Q: The target is a Fur family transcriptional regulator from Spirochaetaceae: MQGIVAKVRKSRQRDRIRELLEKERIHVTASWVYDQLREEFPTLSLGNVYRNLNILVRQGEVNRLPFGSTFDVYEAARKPHYHFVCERCGAIEDVAVPGSLQDQLDSLVDDASGHRLHRTTVEFHGICRACRKKATPSPDGQ

The starting minibinder is: SEEIQRLMKEYEELAKKLMDLVQKDRDLNRRFSRLFQQMARLGRIPITREAVEFLRERVREMREKVKDNPDLVEVLDELIAVLNRMIEVLQ

Here is the predicted structure of the unmutated complex.
């Protein structure tokens, strides 16, 4: 009985955590999620919240942003974002991608292989414009 | 080095303090979204002077955008001070 009840509560708890993050569209800590839900789930523990968040991260429904060993930030996963990362200075810039290109990328997995796609992440690594100018002065007009 | 590791711990504690302030307000939380993503990646790449300088400028830009909020300004100023010390050490 206890094991069955615990699994049902975790599933309901996980659904509520998912809904909370999606509705609010914010960045949160596990302790904040716990504070929001502990009245609705009197037996909820912070450990249960972490476990459910980790499941949601594995499923691609939540992104985890770690800050070393000090704390983690969680957010609902959104449409894939494309990032450029400079290997020299670490700058991170958003890359705008047309929706039609995103659809084409997704179809390479769903249509070609029959897999169910939950999430896509793309990072471009290279040298940013500023770092290129420091290393080799640009010709005029570029 | 031990100094960079100590400064990174201070940085992480300030990020936590900033997150605690920001998550009280939905609009502030959204406005800080990209900054938190950038801050999280600093510890996941080799720490270079250029990377810290880039982040410092992003923090200065946010500080100006929220200059009417003294609690946020205080934390952002402390963060800038830690980043400045990292830059000095990363010569």

A: All structures and effects on binding here are computed, with nothing measured.

Q: The first design is Y11L+M19F, in the binder's first helix. Y11 has no steady target contact, while M19 rests against the target's H27, F71 and V73. Does this strengthen or weaken the complex?

A: It weakens the predicted complex, and no reliable pose emerges. A rigid ring may fit poorly where flexible methionine sits, though Y11L could also be responsible. The start remains the running best.

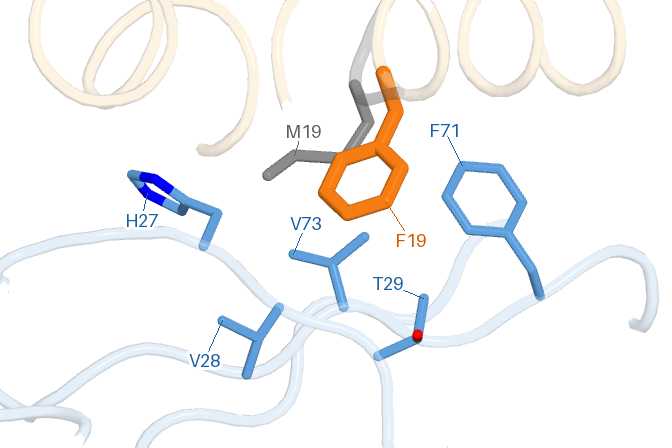
M19F near target H27, F71 and V73, with the old side chain gray, the new one orange and target residues blue. Throughout, dashed lines are the polar contacts of just the one model drawn; the text counts only contacts that most of the models share.

Q: Binder Q23 touches target W32 and hydrogen-bonds to the T29 backbone. Binder R26 lies against target I26 and forms a salt bridge with E24. Is binding stronger or weaker with Q23T+R26K?

A: Stronger, by prediction, and both replacements carry forward. T23 keeps only the W32 contact, while K26 keeps arginine's partners. Binder M19 and A40 gain contacts with target V28 and L65, respectively. Lysine may supply the positive charge with a better fit, but neither replacement is isolated.

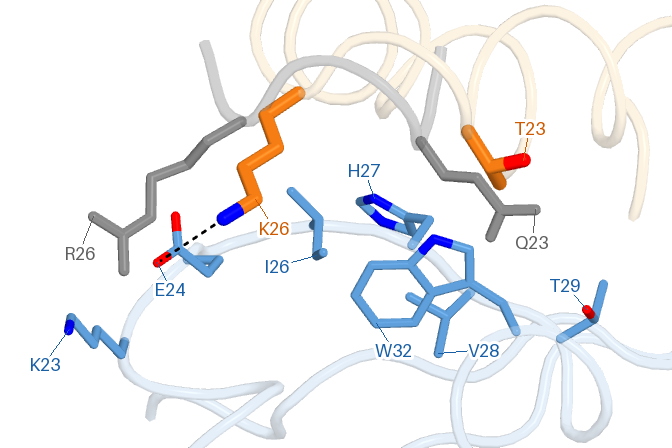
Q23T+R26K beside target E24, I26, T29 and W32.

Q: Binder R30, in helix 2, engages both the charge and the backbone of target E24. E50, in helix 3, has no steady partner. Does R30I+E50V compromise recognition?

A: Yes, predicted recognition suffers, so the running best stays. I30 touches target R116, and V50 finds no partner. Losing the salt bridge and hydrogen bond to E24, which isoleucine's side chain cannot make, is the likely cost.

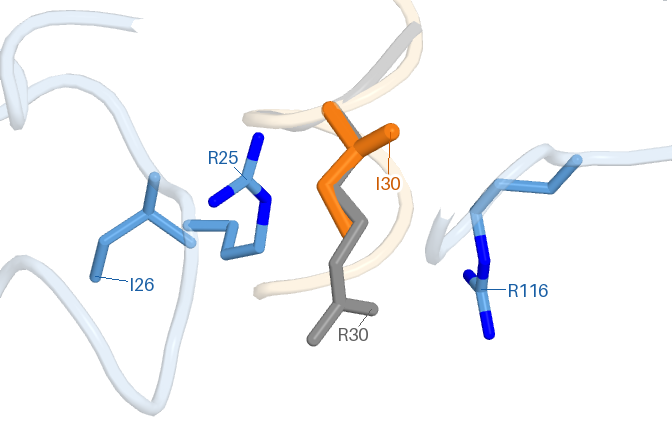
R30I near target R25, I26 and R116, with the old binder overlaid on the new pose.

Q: Binder L21 makes no lasting target contact, and A40 sits against target L65 and F67. With L21V+A40S, would the binder hold on more firmly?

A: No, less firmly in the prediction, and the pair is dropped. S40 keeps alanine's partners and V21 has none. Contacts appear with target P66 and G68, but helix 1 loses some with T70 and F71. Valine, which favors helices less than leucine, may unsettle that helix.

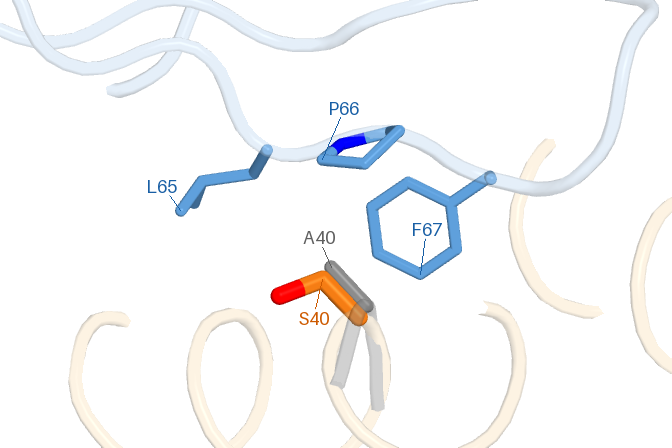
A40S near target L65, P66 and F67, with the old binder overlaid on the new pose.

Q: In binder helix 2, Q37 hydrogen-bonds to target E75, while R41 has no steady partner. Is binding increased, decreased or unchanged by Q37S+R41P?

A: Predicted binding is decreased, so neither is kept. S37 bonds to target H27 instead, P41 makes no contact, and binder A40 loses target L65. Proline lacks the backbone hydrogen-bond donor a helix relies on, so it plausibly distorts this stretch.

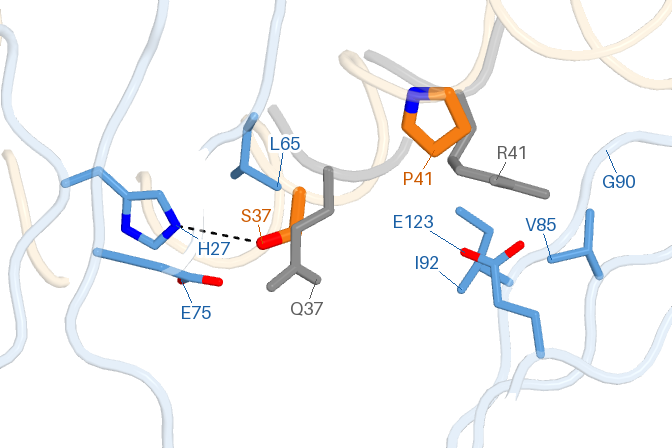
Q37S+R41P with target H27, L65, E75 and I92.

Q: Binder A15 nestles against target F67 and F71, and K26 meets target E24 and I26. Does A15W+K26R strengthen or weaken the complex?

A: It greatly weakens the modelled complex, leaving no trustworthy pose, and the running best stands. Tryptophan probably overfills the space beside the two phenylalanines, although K26R may contribute.

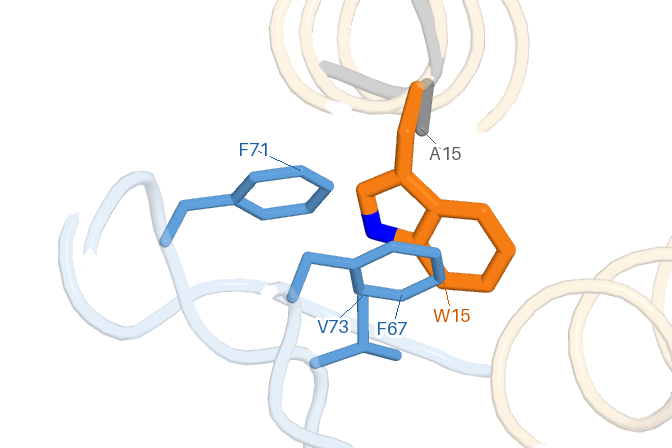
A15W near target F67, F71 and V73, with the variant placed on the earlier pose.

Q: R30A+R34K replaces the binder's R30, which holds target E24, and R34, which has no regular partner. Does it compromise recognition?

A: Yes, severely in the prediction, and it is discarded. The binder cannot be placed with confidence. Both designs that remove R30 fare worse, suggesting that its link to E24 matters, though each carries a second replacement.

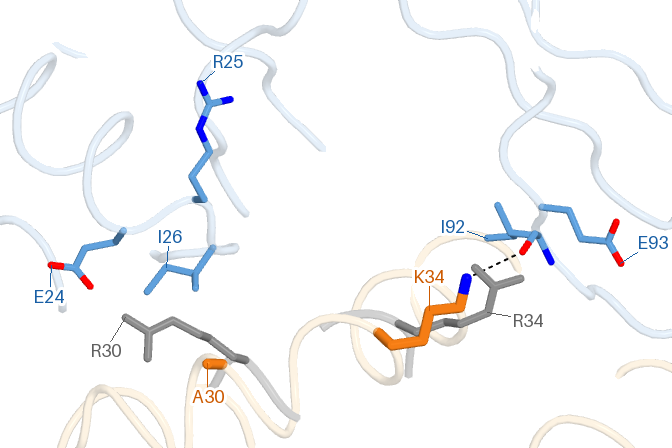
R30A+R34K near target E24, R25, I26, I92 and E93.

Q: A15W+R44H again changes the binder alanine facing target F67 and F71, along with R44, which lacks a steady contact. Would this binder hold on more firmly?

A: No, it is expected to hold far less firmly, and is not kept. Again there is no dependable pose. Two large losses sharing A15W point toward crowding by tryptophan.

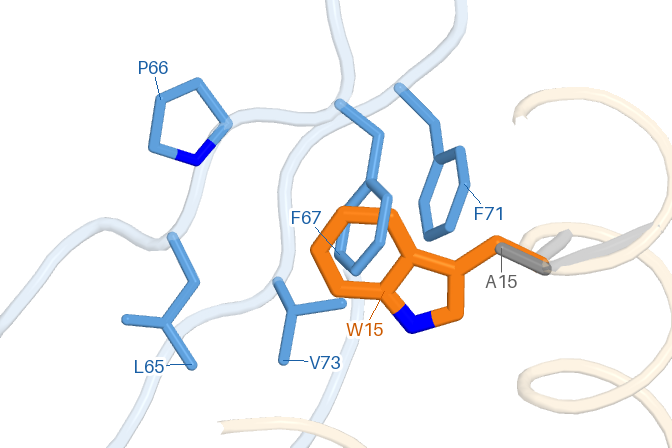
A15W near target L65, F67 and F71, with the variant placed on the earlier pose.

Q: Binder K26 touches target I26 and pairs with E24, while R34 has no steady partner. How would you classify binding with K26R+R34A?

A: As decreased, by prediction, so the running best remains. R26 touches E24 but loses the salt bridge and I26, and A34 only grazes target D103. Binder R30 also loses its bond to the E24 backbone, so the cost may lie in disturbing that cluster.

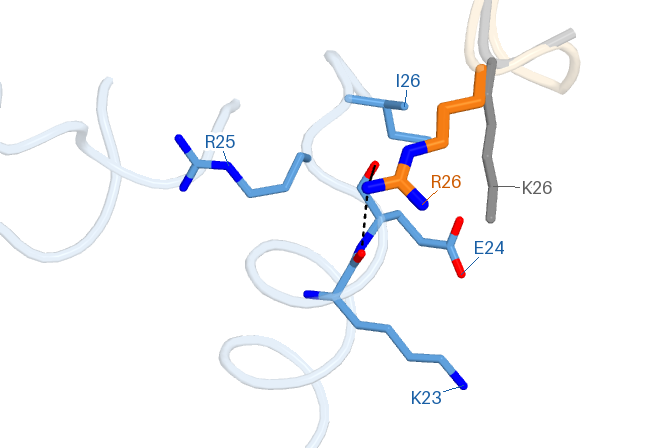
K26R near target E24, R25 and I26, with the old binder overlaid on the new pose.

Q: In binder helix 2, F36 only brushes target F67, while A40 contacts target L65 and F67. Does F36I+A40S strengthen or weaken the complex?

A: It strengthens the computed complex and becomes the running best. I36 settles against target H27 and V73, and S40 keeps alanine's partners. Branched isoleucine seems to fit this patch better than a flat ring. Since A40S also appears in a losing design, F36I is the likelier contributor.

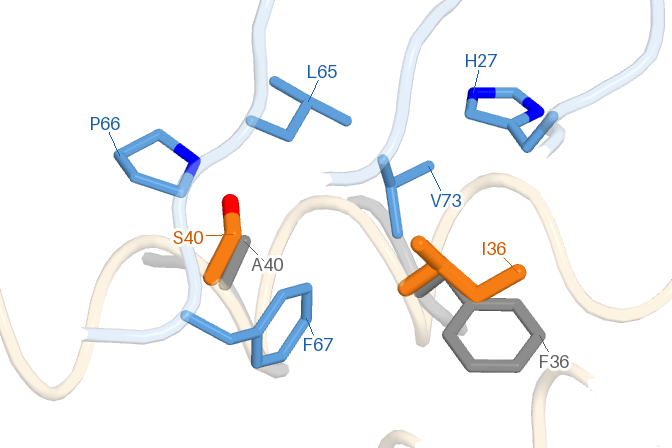
F36I+A40S with target H27, L65, F67 and V73.

Q: Binder K26 still meets target E24 and I26, and Q37 bonds to target E75. Does K26R+Q37I compromise recognition?

A: No, predicted recognition is about the same, and the running best is retained. R26 keeps the salt bridge but loses I26, while I37 trades E75 for target H27. The E75 bond appears dispensable, unless the new contact offsets its loss.

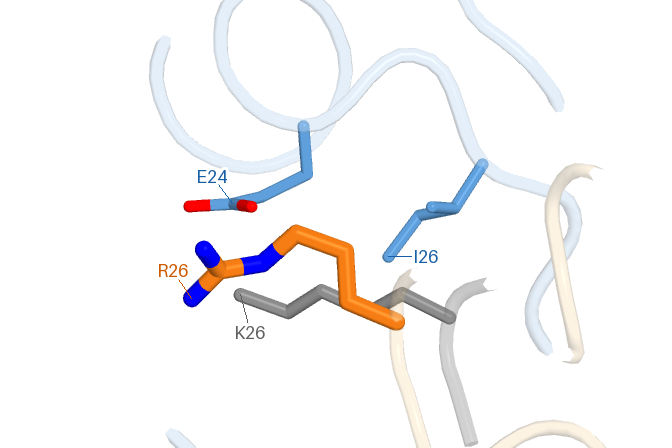
K26R beside target E24 and I26.

Q: Binder E12 lies along target F67 and T70, hydrogen-bonding to the latter. F54, in helix 3, has no steady contact. Would E12D+F54L give a firmer hold?

A: No, the modelled hold is about as firm, and neither is adopted. Shorter D12 touches both residues without the hydrogen bond, L54 has no partner, and binder S40 gains a bond to the target's P66 backbone. The bond from position 12 therefore seems nonessential.

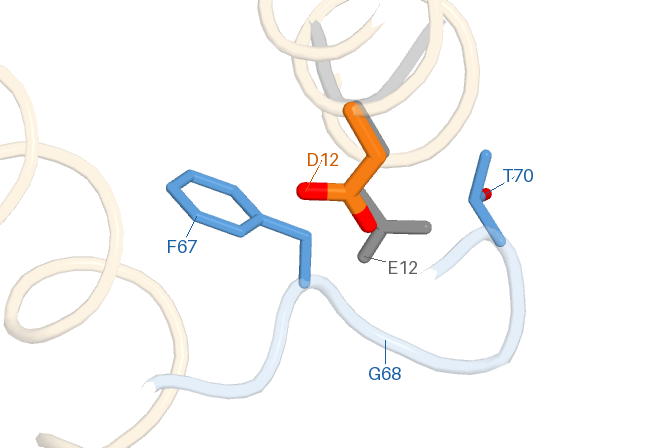
E12D near target F67, G68 and T70, with the old binder overlaid on the new pose.

Q: K26R+I36F restores two starting residues, where binder K26 contacts target E24 and I26, and I36 contacts target H27 and V73. Is binding increased, decreased or unchanged?

A: Sharply decreased in the prediction, so K26 and I36 stay. R26 keeps only the salt bridge, F36 merely skims target L65 and F67, and binder R30 loses its salt bridge to E24. Because K26R is tolerated alongside Q37I, losing isoleucine's fit is probably the larger cost.

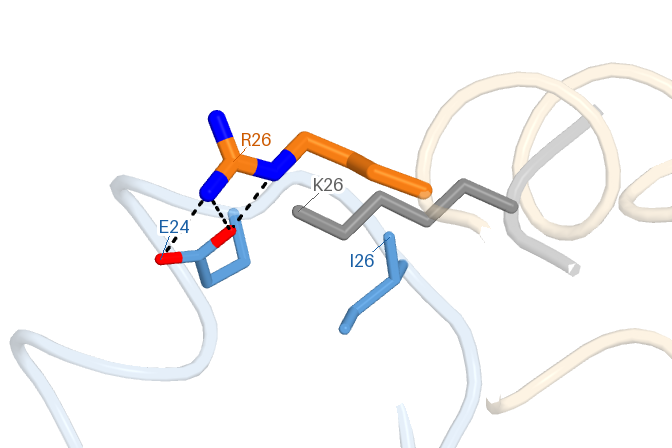
K26R with target E24 and I26.

Q: Binder K16 leans on target F71, and F54 has no lasting partner. Does K16F+F54H strengthen or weaken the complex?

A: It is predicted to do neither, leaving the running best in place. F16 still meets F71, H54 makes no contact, and binder S40 bonds to the target's P66 backbone. Lysine's hydrocarbon stem may already provide what F71 needs.

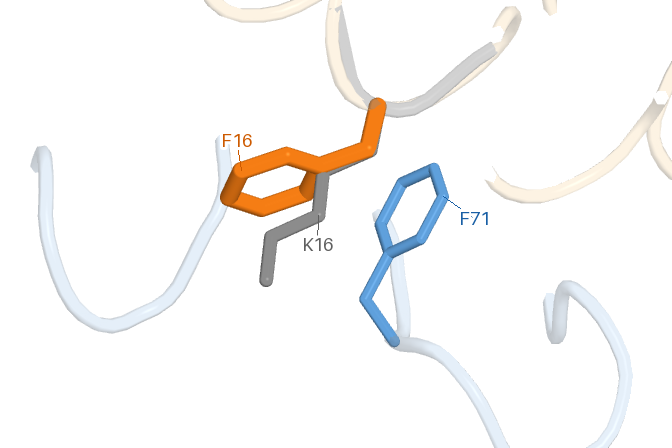
K16F beside target F71, with the old binder overlaid on the new pose.

Q: Binder Q37 hydrogen-bonds to target E75, while its neighbor Q38 has no steady contact. Is binding stronger or weaker with Q37K+Q38L?

A: Neither; predicted binding is about equal, and the pair is left behind. K37 forms salt bridges with target E75 and D103, L38 has no partner, and binder S40 again bonds to target P66. The cost of stripping water from the charges may cancel what pairing them gains.

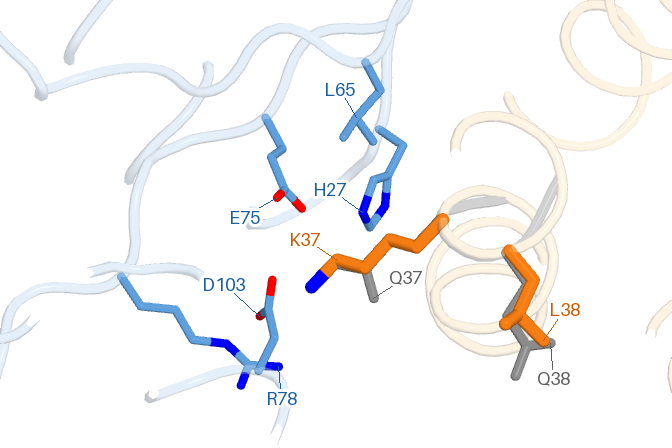
Q37K+Q38L near target H27, E75 and D103, with the old binder overlaid on the new pose.

Q: Binder R44 now rests on target P66, and F54 still lacks a partner. Does R44M+F54V compromise recognition?

A: No, computed recognition is essentially unaffected, and nothing carries forward. M44 keeps the P66 contact, V54 makes none, and binder S40 bonds to the P66 backbone. Position 44 seems to offer a surface for contact, with little need for charge.

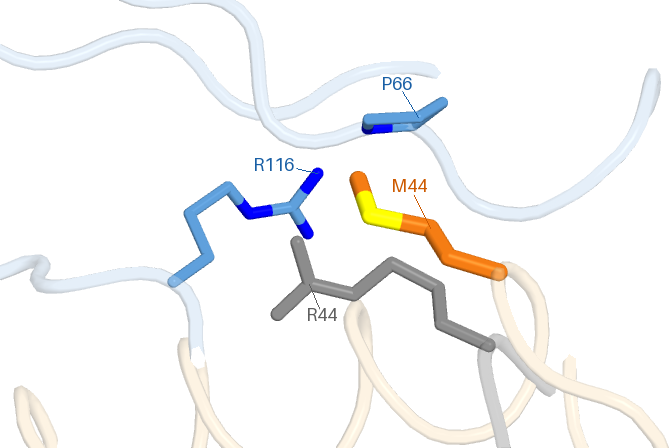
R44M near target P66 and R116.

Q: Binder T23 touches target W32, and S33 hydrogen-bonds to target H27. With T23Q+S33G, would the binder hold on more firmly?

A: Yes, more firmly by prediction, making this the running best. Q23 touches W32, bonds to it through its own backbone, and bonds to the side chain and backbone of target T29. G33 scarcely reaches H27, with which binder N29 gains a hydrogen bond as M19 loses contact. Glutamine's reach may help, and glycine may let H27 settle differently, but their effects cannot be separated.

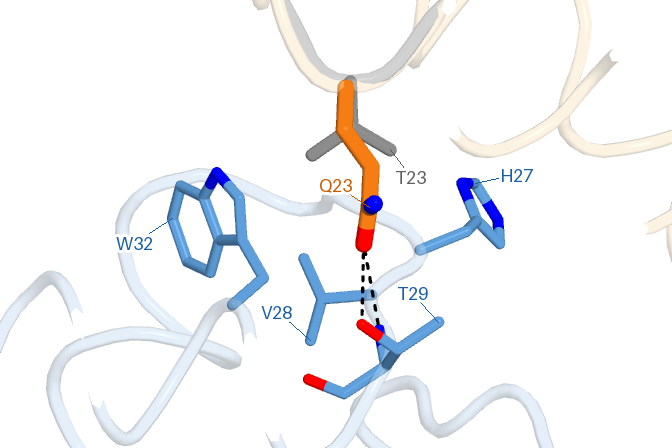
T23Q near target H27, T29 and W32, with the old binder overlaid on the new pose.

Q: Binder E12 contacts target F67 and bonds to T70, while A15 faces target F67 and F71. Is binding increased, decreased or unchanged by E12T+A15M?

A: Predicted binding is decreased, and the pair is dropped. T12 keeps F67 but loses T70, while M15 still meets both rings. Binder I36 gains target H27, and S40 loses its bond to target P66. Methionine's bulk, the lost T70 contact or both could be responsible.

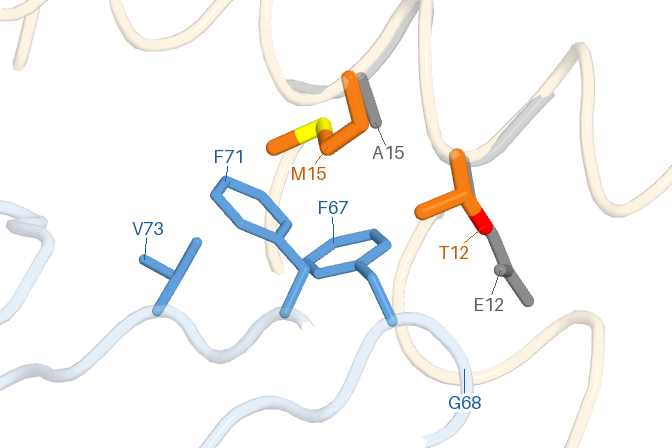
E12T+A15M near target F67, G68, F71 and V73, with the old binder overlaid on the new pose.

Q: Which design is best overall?

A: The one carrying R26K+S33G+F36I+A40S, with position 23 back to glutamine. It is predicted to bind far better than the start, with a confidently modelled interface: SEEIQRLMKEYEELAKKLMDLVQKDKDLNRRFGRLIQQMSRLGRIPITREAVEFLRERVREMREKVKDNPDLVEVLDELIAVLNRMIEVLQ

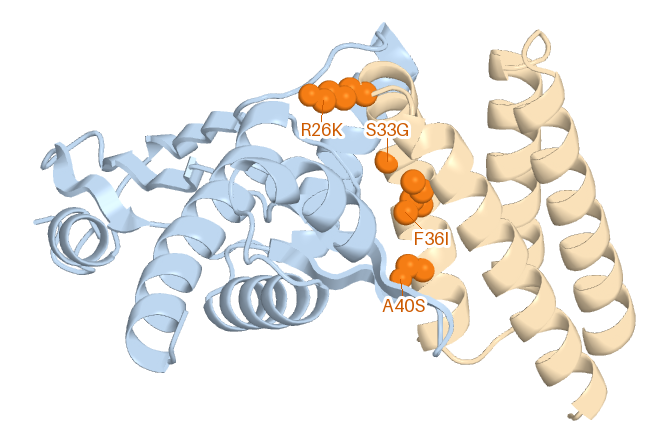
The final complex, with the target pale blue, the binder pale orange and side chains that differ from the start as orange spheres.

Q: What does this target want from a binder?

A: The predictions favor two helices covering the target's nonpolar L65, F67, F71 and V73. On the binder, that means small alanine at 15, methionine at 19, branched isoleucine at 36 and a small residue at 40, where serine can bond to the target's P66 backbone.

Nearby, they favor binder K26 and R30 pairing with target E24, and hydrogen-bonding amides at 23 and 29 facing target T29 and H27. Binder positions 16, 37, 44 and 54 appear more tolerant, and extra salt bridges from 37 bring no evident gain.

The predictions disfavor bulk at 15, phenylalanine at 36, removal of R30 and probably proline within helix 2. Since the replacements all come in pairs, each preference for a single position remains an inference.